# Side-chain recognition at a PAS domain surface

The target is a PAS domain-containing protein from Acetobacteraceae.

Target sequence: MTWLPYQRPSSLRALLRTPVLRNLHEAWSGFGSAWHLPTVDQMDAGAPDWDELSLAEVVRHQGSPAFRLVRVGAALSQRAGRPLLEEWIGAAPPHPAEDPLGGAAYAYGRCLATAKPSHEYGHFDFGDGPPLLFERLLLPLGQGLTPTHILCGAVFSGAP

Starting minibinder sequence: SFRFYIEPYNDDDSSSAEERLKRALRKVELGEMKPIELIENEDIVSALIEVGSTASEETKYQIIEVAKNMGVDPEIIKKVANILFNAR

Co-folded model of the target and the binder:
Amino acid sequence: MTWLPYQRPSSLRALLRTPVLRNLHEAWSGFGSAWHLPTVDQMDAGAPDWDELSLAEVVRHQGSPAFRLVRVGAALSQRAGRPLLEEWIGAAPPHPAEDPLGGAAYAYGRCLATAKPSHEYGHFDFGDGPPLLFERLLLPLGQGLTPTHILCGAVFSGAP
Amino acid sequence: SFRFYIEPYNDDDSSSAEERLKRALRKVELGEMKPIELIENEDIVSALIEVGSTASEETKYQIIEVAKNMGVDPEIIKKVANILFNAR
């Protein structure tokens, strides 16, 4: 689903609307290659502002992946109204991942499975106010072909 | 009201020879497939041949380095390299 439903973007760069996410994607593309994912350390050095970033570790339990937040930017914690650190995207193992909105856990799972960026643009309802327009970029990180972490950049419209 | 604009970036290239080869190598890395399949599986060998005929020498060396870093048996790596560099 797109806000311009009949228009197909030609590339991820053209689809990215926020300069912060464009810059994040450019850094990711610059550190990696077609055959090696950027490392966490490379992105840490290359990402100038962690306020709207978060990092999930891929944790495998009997072959099933789960995603645990191991770094969370201050703006994201503040927006959520709680520390998000050590929380799980979806469900914690050993339980199957469930995502009642069908968005976050699925997007993380797809990013892991494809080892390619995942992009989403839409509205997010925090339940305590008007929905916010948001844009989210997920970037796979690791040393080889298999992601070990997923870096998330999320920007909300109408935020200061 | 909640509304969800999703146009996930899709890899329309999911069937490309490079992507098929990456998927095979990821399975080897995860222990889900034996490394010998890289030179015995018809679909994977077909992907190696196609990559060998279309990719740069740099890409071919990167592929070999990926296999080495996974600890793939050197004899299997040698056969993979022969396929990549002898594609005609």

All structures and effects are computed rather than measured, with each effect coming from a comparison of predicted interfaces.

## The binder's N-terminal loop

The first design combines p.Tyr5Arg and p.Glu7Met. Binder Tyr5 grazes the target from Glu120 to His123, and binder Glu7 brushes target His119. The variant behaves as a severely compromised binder in the prediction and is dropped. No reliable complex emerges, a loss that such light contacts do not explain.

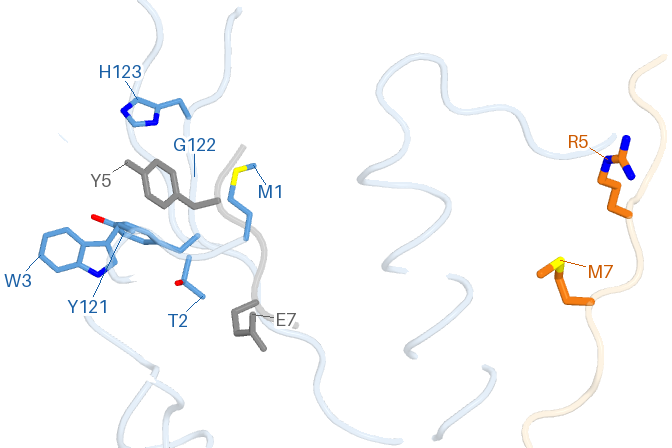
Changes p.Tyr5Arg and p.Glu7Met overlaid on the parent's pose near target Tyr121 to His123, with old side chains gray, new ones orange and target residues blue. Here and below, any dashes link polar atoms that lie close in one sampled model; only those that persist from model to model count as bonds in the text.

The next design pairs p.Arg3Glu, at a residue skimming target His123, with p.Tyr5Phe. Under this variant, interaction with the target is predicted to be strongly disfavoured, and the binder finds no settled position. Either the charge reversal or the missing hydroxyl could be responsible.

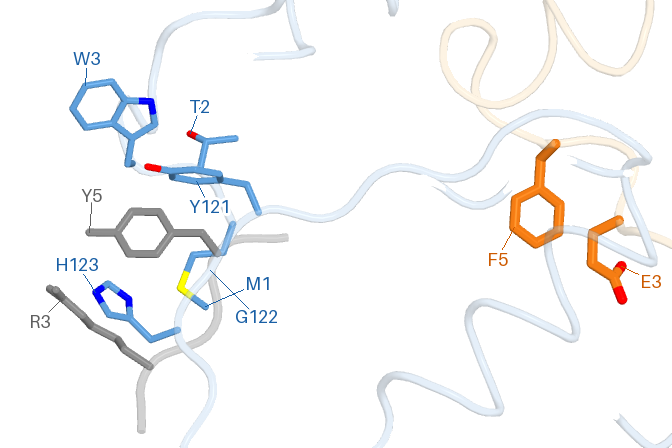
Changes p.Arg3Glu and p.Tyr5Phe overlaid on the parent's pose near target Tyr121 to His123.

## The first helix and its neighbours

Changes p.Lys22Arg and p.Leu30Glu both lie in the first helix. Binder Lys22 hydrogen-bonds to the backbone of target Ala34 and rests on target Trp35, while binder Leu30 lies against target Thr146. I'd call the pair a predicted winner, and it becomes the parent sequence.

Binder Arg22 keeps the hydrogen bond and spreads across target Ala34, Trp35 and Leu145, despite the nearby positive charge of target Lys116. Binder Glu30 still meets target Thr146, and binder Arg26 gains bonds to the backbone of target Leu112 and Ala113. Arginine's flat guanidinium group plausibly suits a site that needs both packing and hydrogen donation, although the changes share the credit.

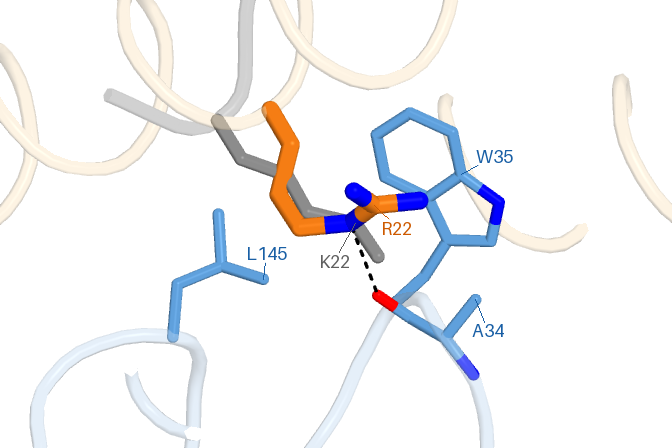
Change p.Lys22Arg beside target Ala34, Trp35 and Leu145.

Next come p.Asn10Tyr, at a loop residue just reaching target Arg110, and p.Arg22Met, at the arginine bonded to target Ala34. As a variant of the parent sequence, this is a weaker predicted binder. Binder Tyr10 now leans on target Arg110, and binder Met22 covers target Trp35 and Leu145. Methionine cannot supply the hydrogen bond, however, which may be the cost.

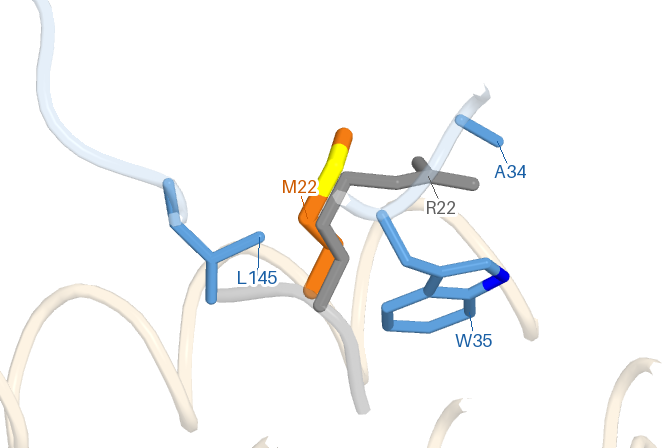
Change p.Arg22Met beside target Ala34, Trp35 and Leu145.

Another design joins p.Arg22Lys with p.Leu25Gln, replacing two residues that both touch target Trp35. Given these changes, the binder is expected to bind far worse, and its placement becomes uncertain. Lysine is workable at position 22 in the starting design, so suspicion falls partly on the polar glutamine beside the indole ring.

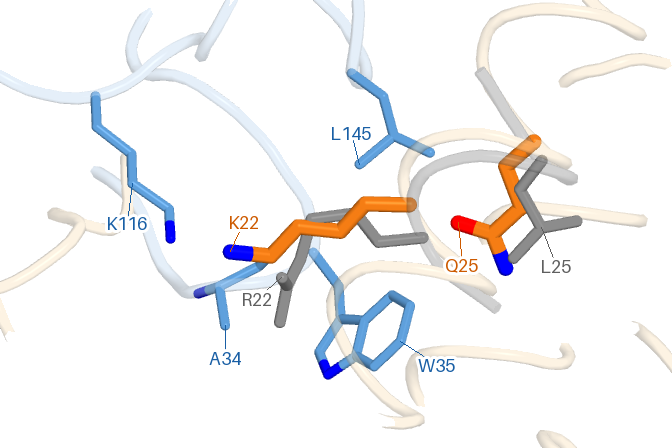
Changes p.Arg22Lys and p.Leu25Gln overlaid on the parent's pose near target Ala34, Trp35, Lys116 and Leu145.

Change p.Glu30Gln alters the residue against target Thr146, while p.Met70Arg alters a fourth-helix residue grazing target Leu145. The variant behaves as a compromised binder in the model. Binder Gln30 keeps its contact, Arg70 makes no lasting one, and Arg26 loses its bond to target Leu112. The glutamate's charge may help to position binder Arg26 or to offset target Arg60.

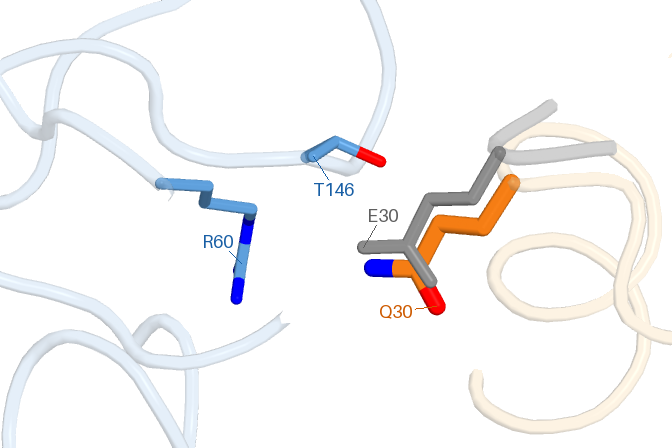
Change p.Glu30Gln beside target Arg60 and Thr146.

Change p.Tyr5Phe returns, now with p.Glu30Lys. In this parent sequence, Tyr5 rests on target Glu120 and Glu30 on target Thr146. Interaction is predicted to be heavily disfavoured, with no dependable binding mode. Lysine near target Arg60 could be repelled, but every design that replaces binder Tyr5 has also fared badly, so the cause remains open.

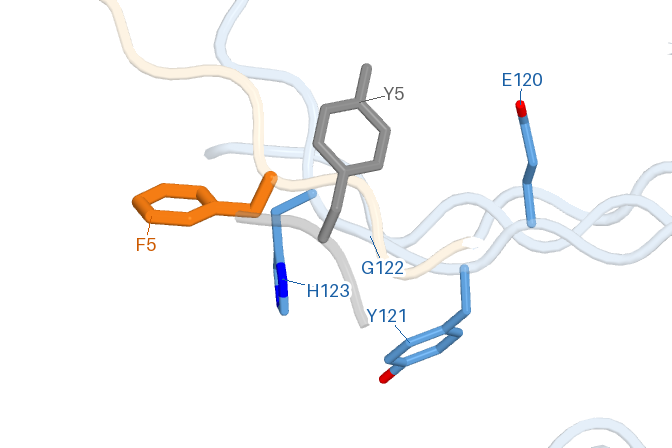
Change p.Tyr5Phe beside target Glu120 to His123.

## Loop contacts and the face of target Trp35

Changes p.Phe2Leu and p.Tyr9His shrink two aromatic loop residues, the first brushing target Asp125 and the second lying on target Leu12 and Leu15. I'd call the pair a heavy loser for predicted binding. The model cannot place the binder with confidence, perhaps because histidine is a poor partner for those leucines.

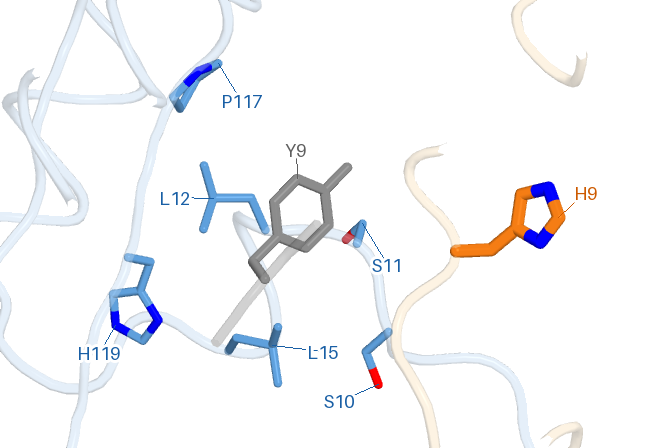
Change p.Tyr9His overlaid on the parent's pose near target Leu12, Leu15 and His119.

The following design carries p.Arg3Asn and p.Asp11Trp. Binder Arg3 lies against target Phe124, and binder Asp11 forms a salt bridge with target Lys116. This variant is a much weaker predicted binder than the parent sequence, with no well-defined complex. Tryptophan cannot keep the salt bridge and asparagine lacks arginine's reach, so either could matter.

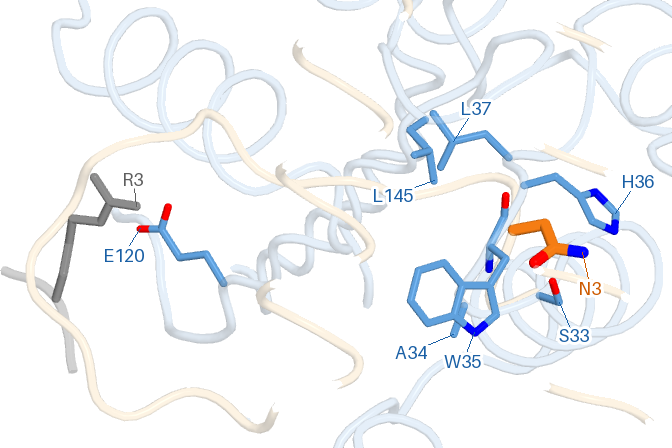
Change p.Arg3Asn overlaid on the parent's pose, with target Ser33 to Leu37, Glu120 and Leu145 drawn.

Changes p.Glu18Tyr and p.Arg22Lys replace helix residues one turn apart, both touching target Trp35. With them, the binder is predicted to bind much worse, and no trustworthy arrangement appears. The tyrosine may crowd the indole, or the lysine may give up arginine's broader contact.

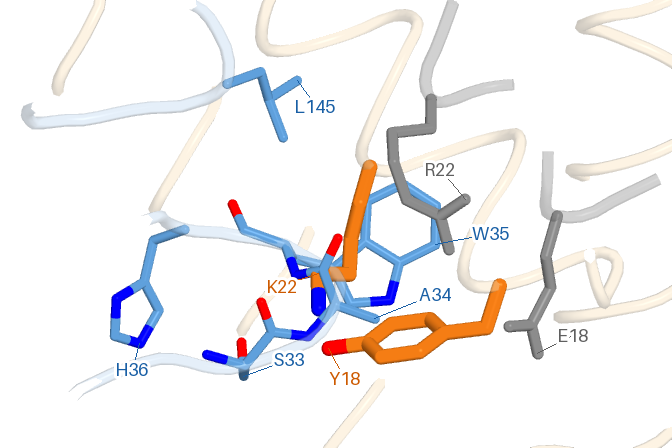
Changes p.Glu18Tyr and p.Arg22Lys overlaid on the parent's pose near target Ala34, Trp35 and Leu145.

Next, p.Phe4Ile accompanies p.Leu25Arg. Binder Phe4 makes a main-chain hydrogen bond with target His123, and binder Leu25 sits against target Trp35. The variant behaves as a badly compromised binder in the prediction, without a clear docking position. As with glutamine earlier, a polar residue at binder position 25 may spoil a hydrophobic contact, though neither is tested alone.

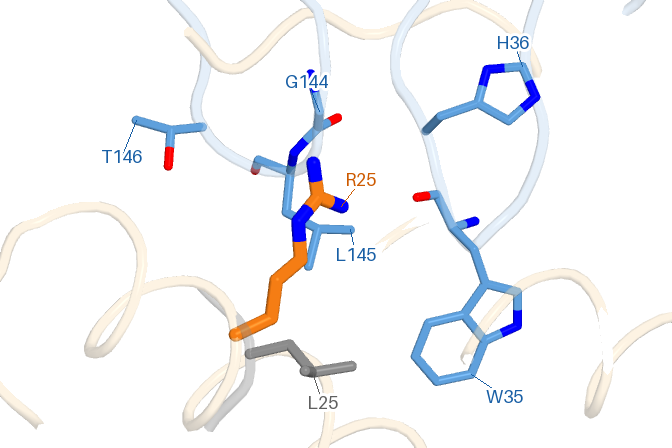
Change p.Leu25Arg overlaid on the parent's pose near target Trp35, His36 and Leu145.

## The fourth helix and the interface margins

Change p.Met33Leu affects a loop residue with no persistent target contact, and p.Thr59Glu a fourth-helix residue resting on target Trp35. Under this variant, interaction is predicted to be favoured, and both changes enter the parent sequence.

Binder Glu59 keeps the packing and adds a hydrogen bond to target Trp35, probably because its longer side chain reaches the indole NH. Binder Leu25 regains contact with target Leu145. Binder Leu33 stays clear of the target, although an indirect contribution is possible.

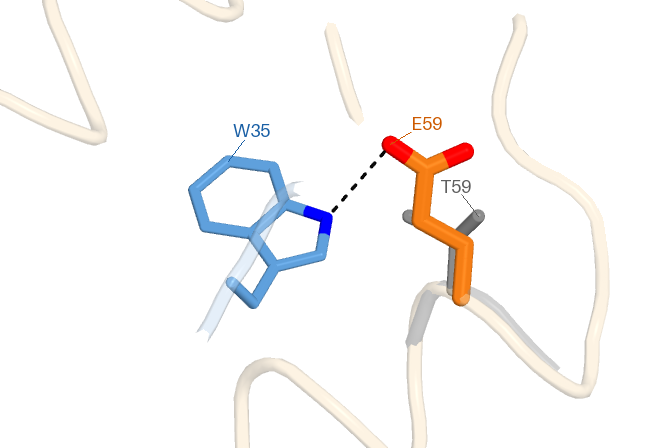
Change p.Thr59Glu beside target Trp35.

Change p.Lys34Pro, at a loop residue away from the target, comes with p.Gln62Glu, at another neighbour of target Trp35. I'd call the pair neutral for predicted binding, so the parent sequence stands. Binder Pro34 remains out of contact, while Glu62 bonds to target Ser33 and His36. The cost of stripping water from a carboxylate may cancel that gain.

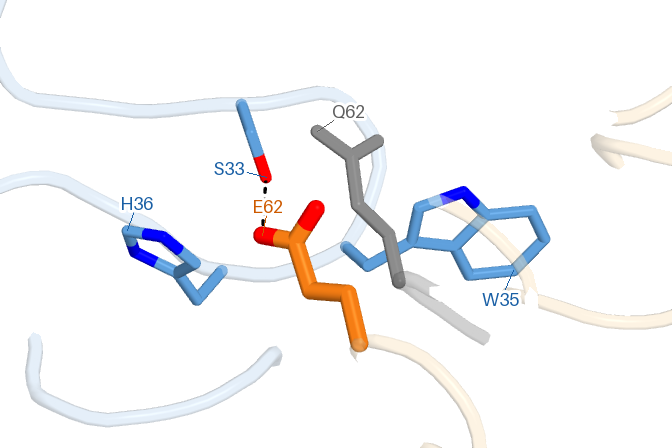
Change p.Gln62Glu beside target Ser33, Trp35 and His36.

Back in the N-terminal loop are p.Phe4Thr and p.Tyr9Val. Binder Phe4 now only skims target Gly122 and His123, while binder Tyr9 covers target Leu12 and Leu15 and bonds through its backbone to target His119. The variant is predicted to be about as effective as the parent sequence and is not adopted. Binder Thr4 meets target Phe134, Val9 keeps target Leu12, and neighbouring residues gain contacts. The loop apparently adjusts, so neither ring seems essential.

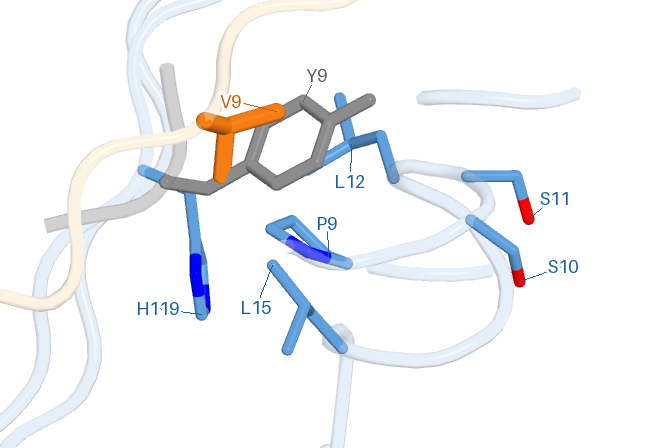
Change p.Tyr9Val beside target Leu12, Leu15 and His119.

Change p.Phe2Tyr, at the residue brushing target Asp125, is paired with p.Arg22Val, at the arginine spanning target Ala34, Trp35 and Leu145. Given these, the binder is predicted to bind worse. Binder Tyr2 settles on target Phe124, but Val22 retains only target Trp35. As with methionine, the missing hydrogen bond is a plausible cause.

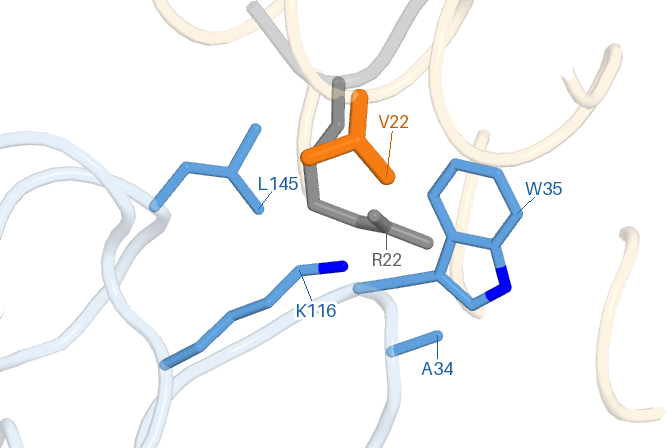
Change p.Arg22Val beside target Ala34, Trp35, Lys116 and Leu145.

Changes p.Glu18Arg and p.Val66Leu involve both contact helices: binder Glu18 lies on target Trp35, and binder Val66 on target Leu145. The variant behaves as an improved binder in the model and becomes the parent sequence.

Binder Arg18 only grazes the tryptophan, whereas Leu66 reaches target His36, Gly144 and Leu145. Binder Arg22 adds a bond to the backbone of target Ala115, and the backbone of binder Gln62 bonds to target His36. Leucine probably fills the space better than valine, though the two changes are not separated.

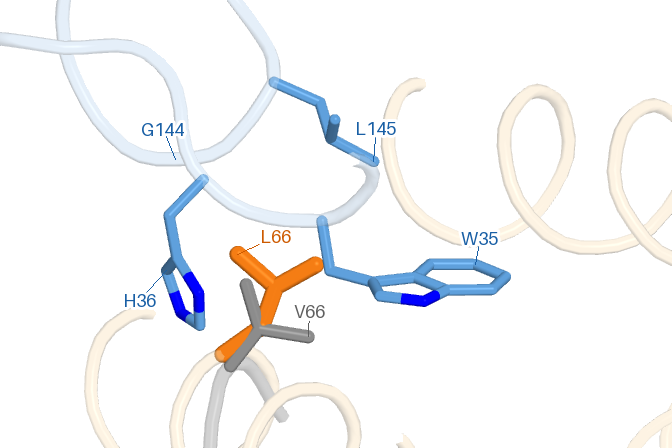
Change p.Val66Leu beside target Trp35, His36, Gly144 and Leu145.

Changes p.Ile6Leu and p.Glu32Lys replace loop residues that have no lasting target contact. Under this variant, predicted interaction is essentially unaffected, and the parent sequence is kept. Binder Leu6 gains packing and a main-chain bond with target Tyr121, while Lys32 stays clear. The contacts do not explain why no benefit follows.

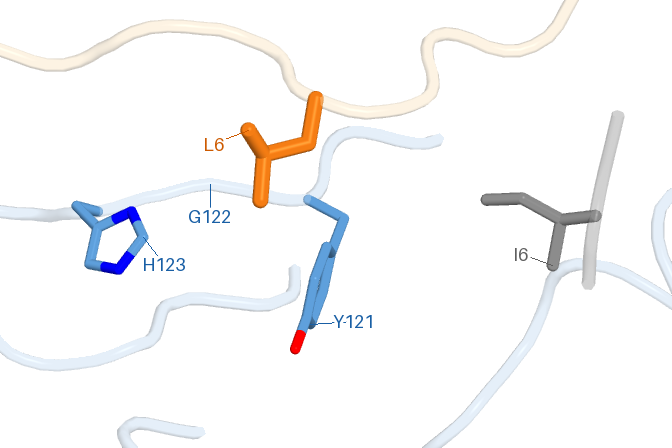
Change p.Ile6Leu beside target Tyr121 to His123, with the parent overlaid on the new pose.

## What the target wants

The best design carries p.Glu18Arg, p.Lys22Arg, p.Leu30Glu, p.Met33Leu, p.Thr59Glu and p.Val66Leu. It is predicted to bind far better than the starting design, through a confidently modelled interface.

Its sequence: SFRFYIEPYNDDDSSSARERLRRALRKVEEGELKPIELIENEDIVSALIEVGSTASEEEKYQIIELAKNMGVDPEIIKKVANILFNAR

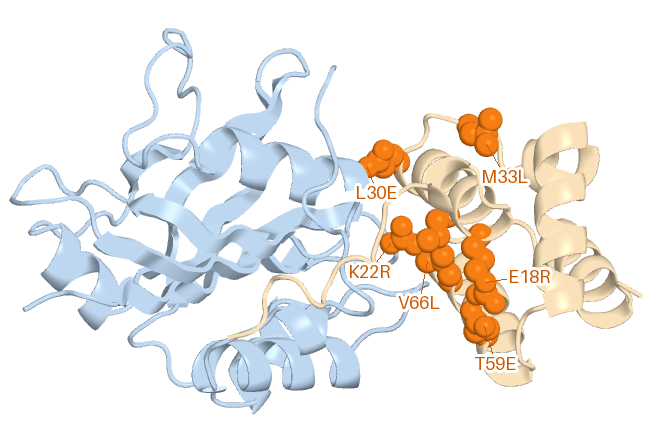
The whole complex, with the target pale blue, the binder pale orange and side chains that differ from the start as orange spheres.

The predictions favour two helices gathered around target Trp35 and Leu145. Aliphatic binder residues Leu21, Leu25 and Ile63 cover the tryptophan, and Leu66 fits against target His36, Gly144 and Leu145.

Around this core, the models favour long polar side chains. Binder Arg22 bonds to the backbone of target Ala34 and Ala115, and binder Arg26 to that of target Leu112 and Ala113. Among the binder's glutamates, Glu19 pairs with target Lys116, Glu29 bonds to target Leu145 and Thr146, Glu30 rests on target Thr146, and Glu59 bonds to target Trp35. Glutamine and glutamate appear to serve similarly at binder position 62.

The predictions discourage nonpolar residues at binder position 22, polar ones at 25 and loss of the negative charge at 30. They also counsel caution with binder Arg3, Tyr5 and Asp11, even though the loop's contacts shift between models. Because every design carries two changes, each of these preferences is an inference from paired results.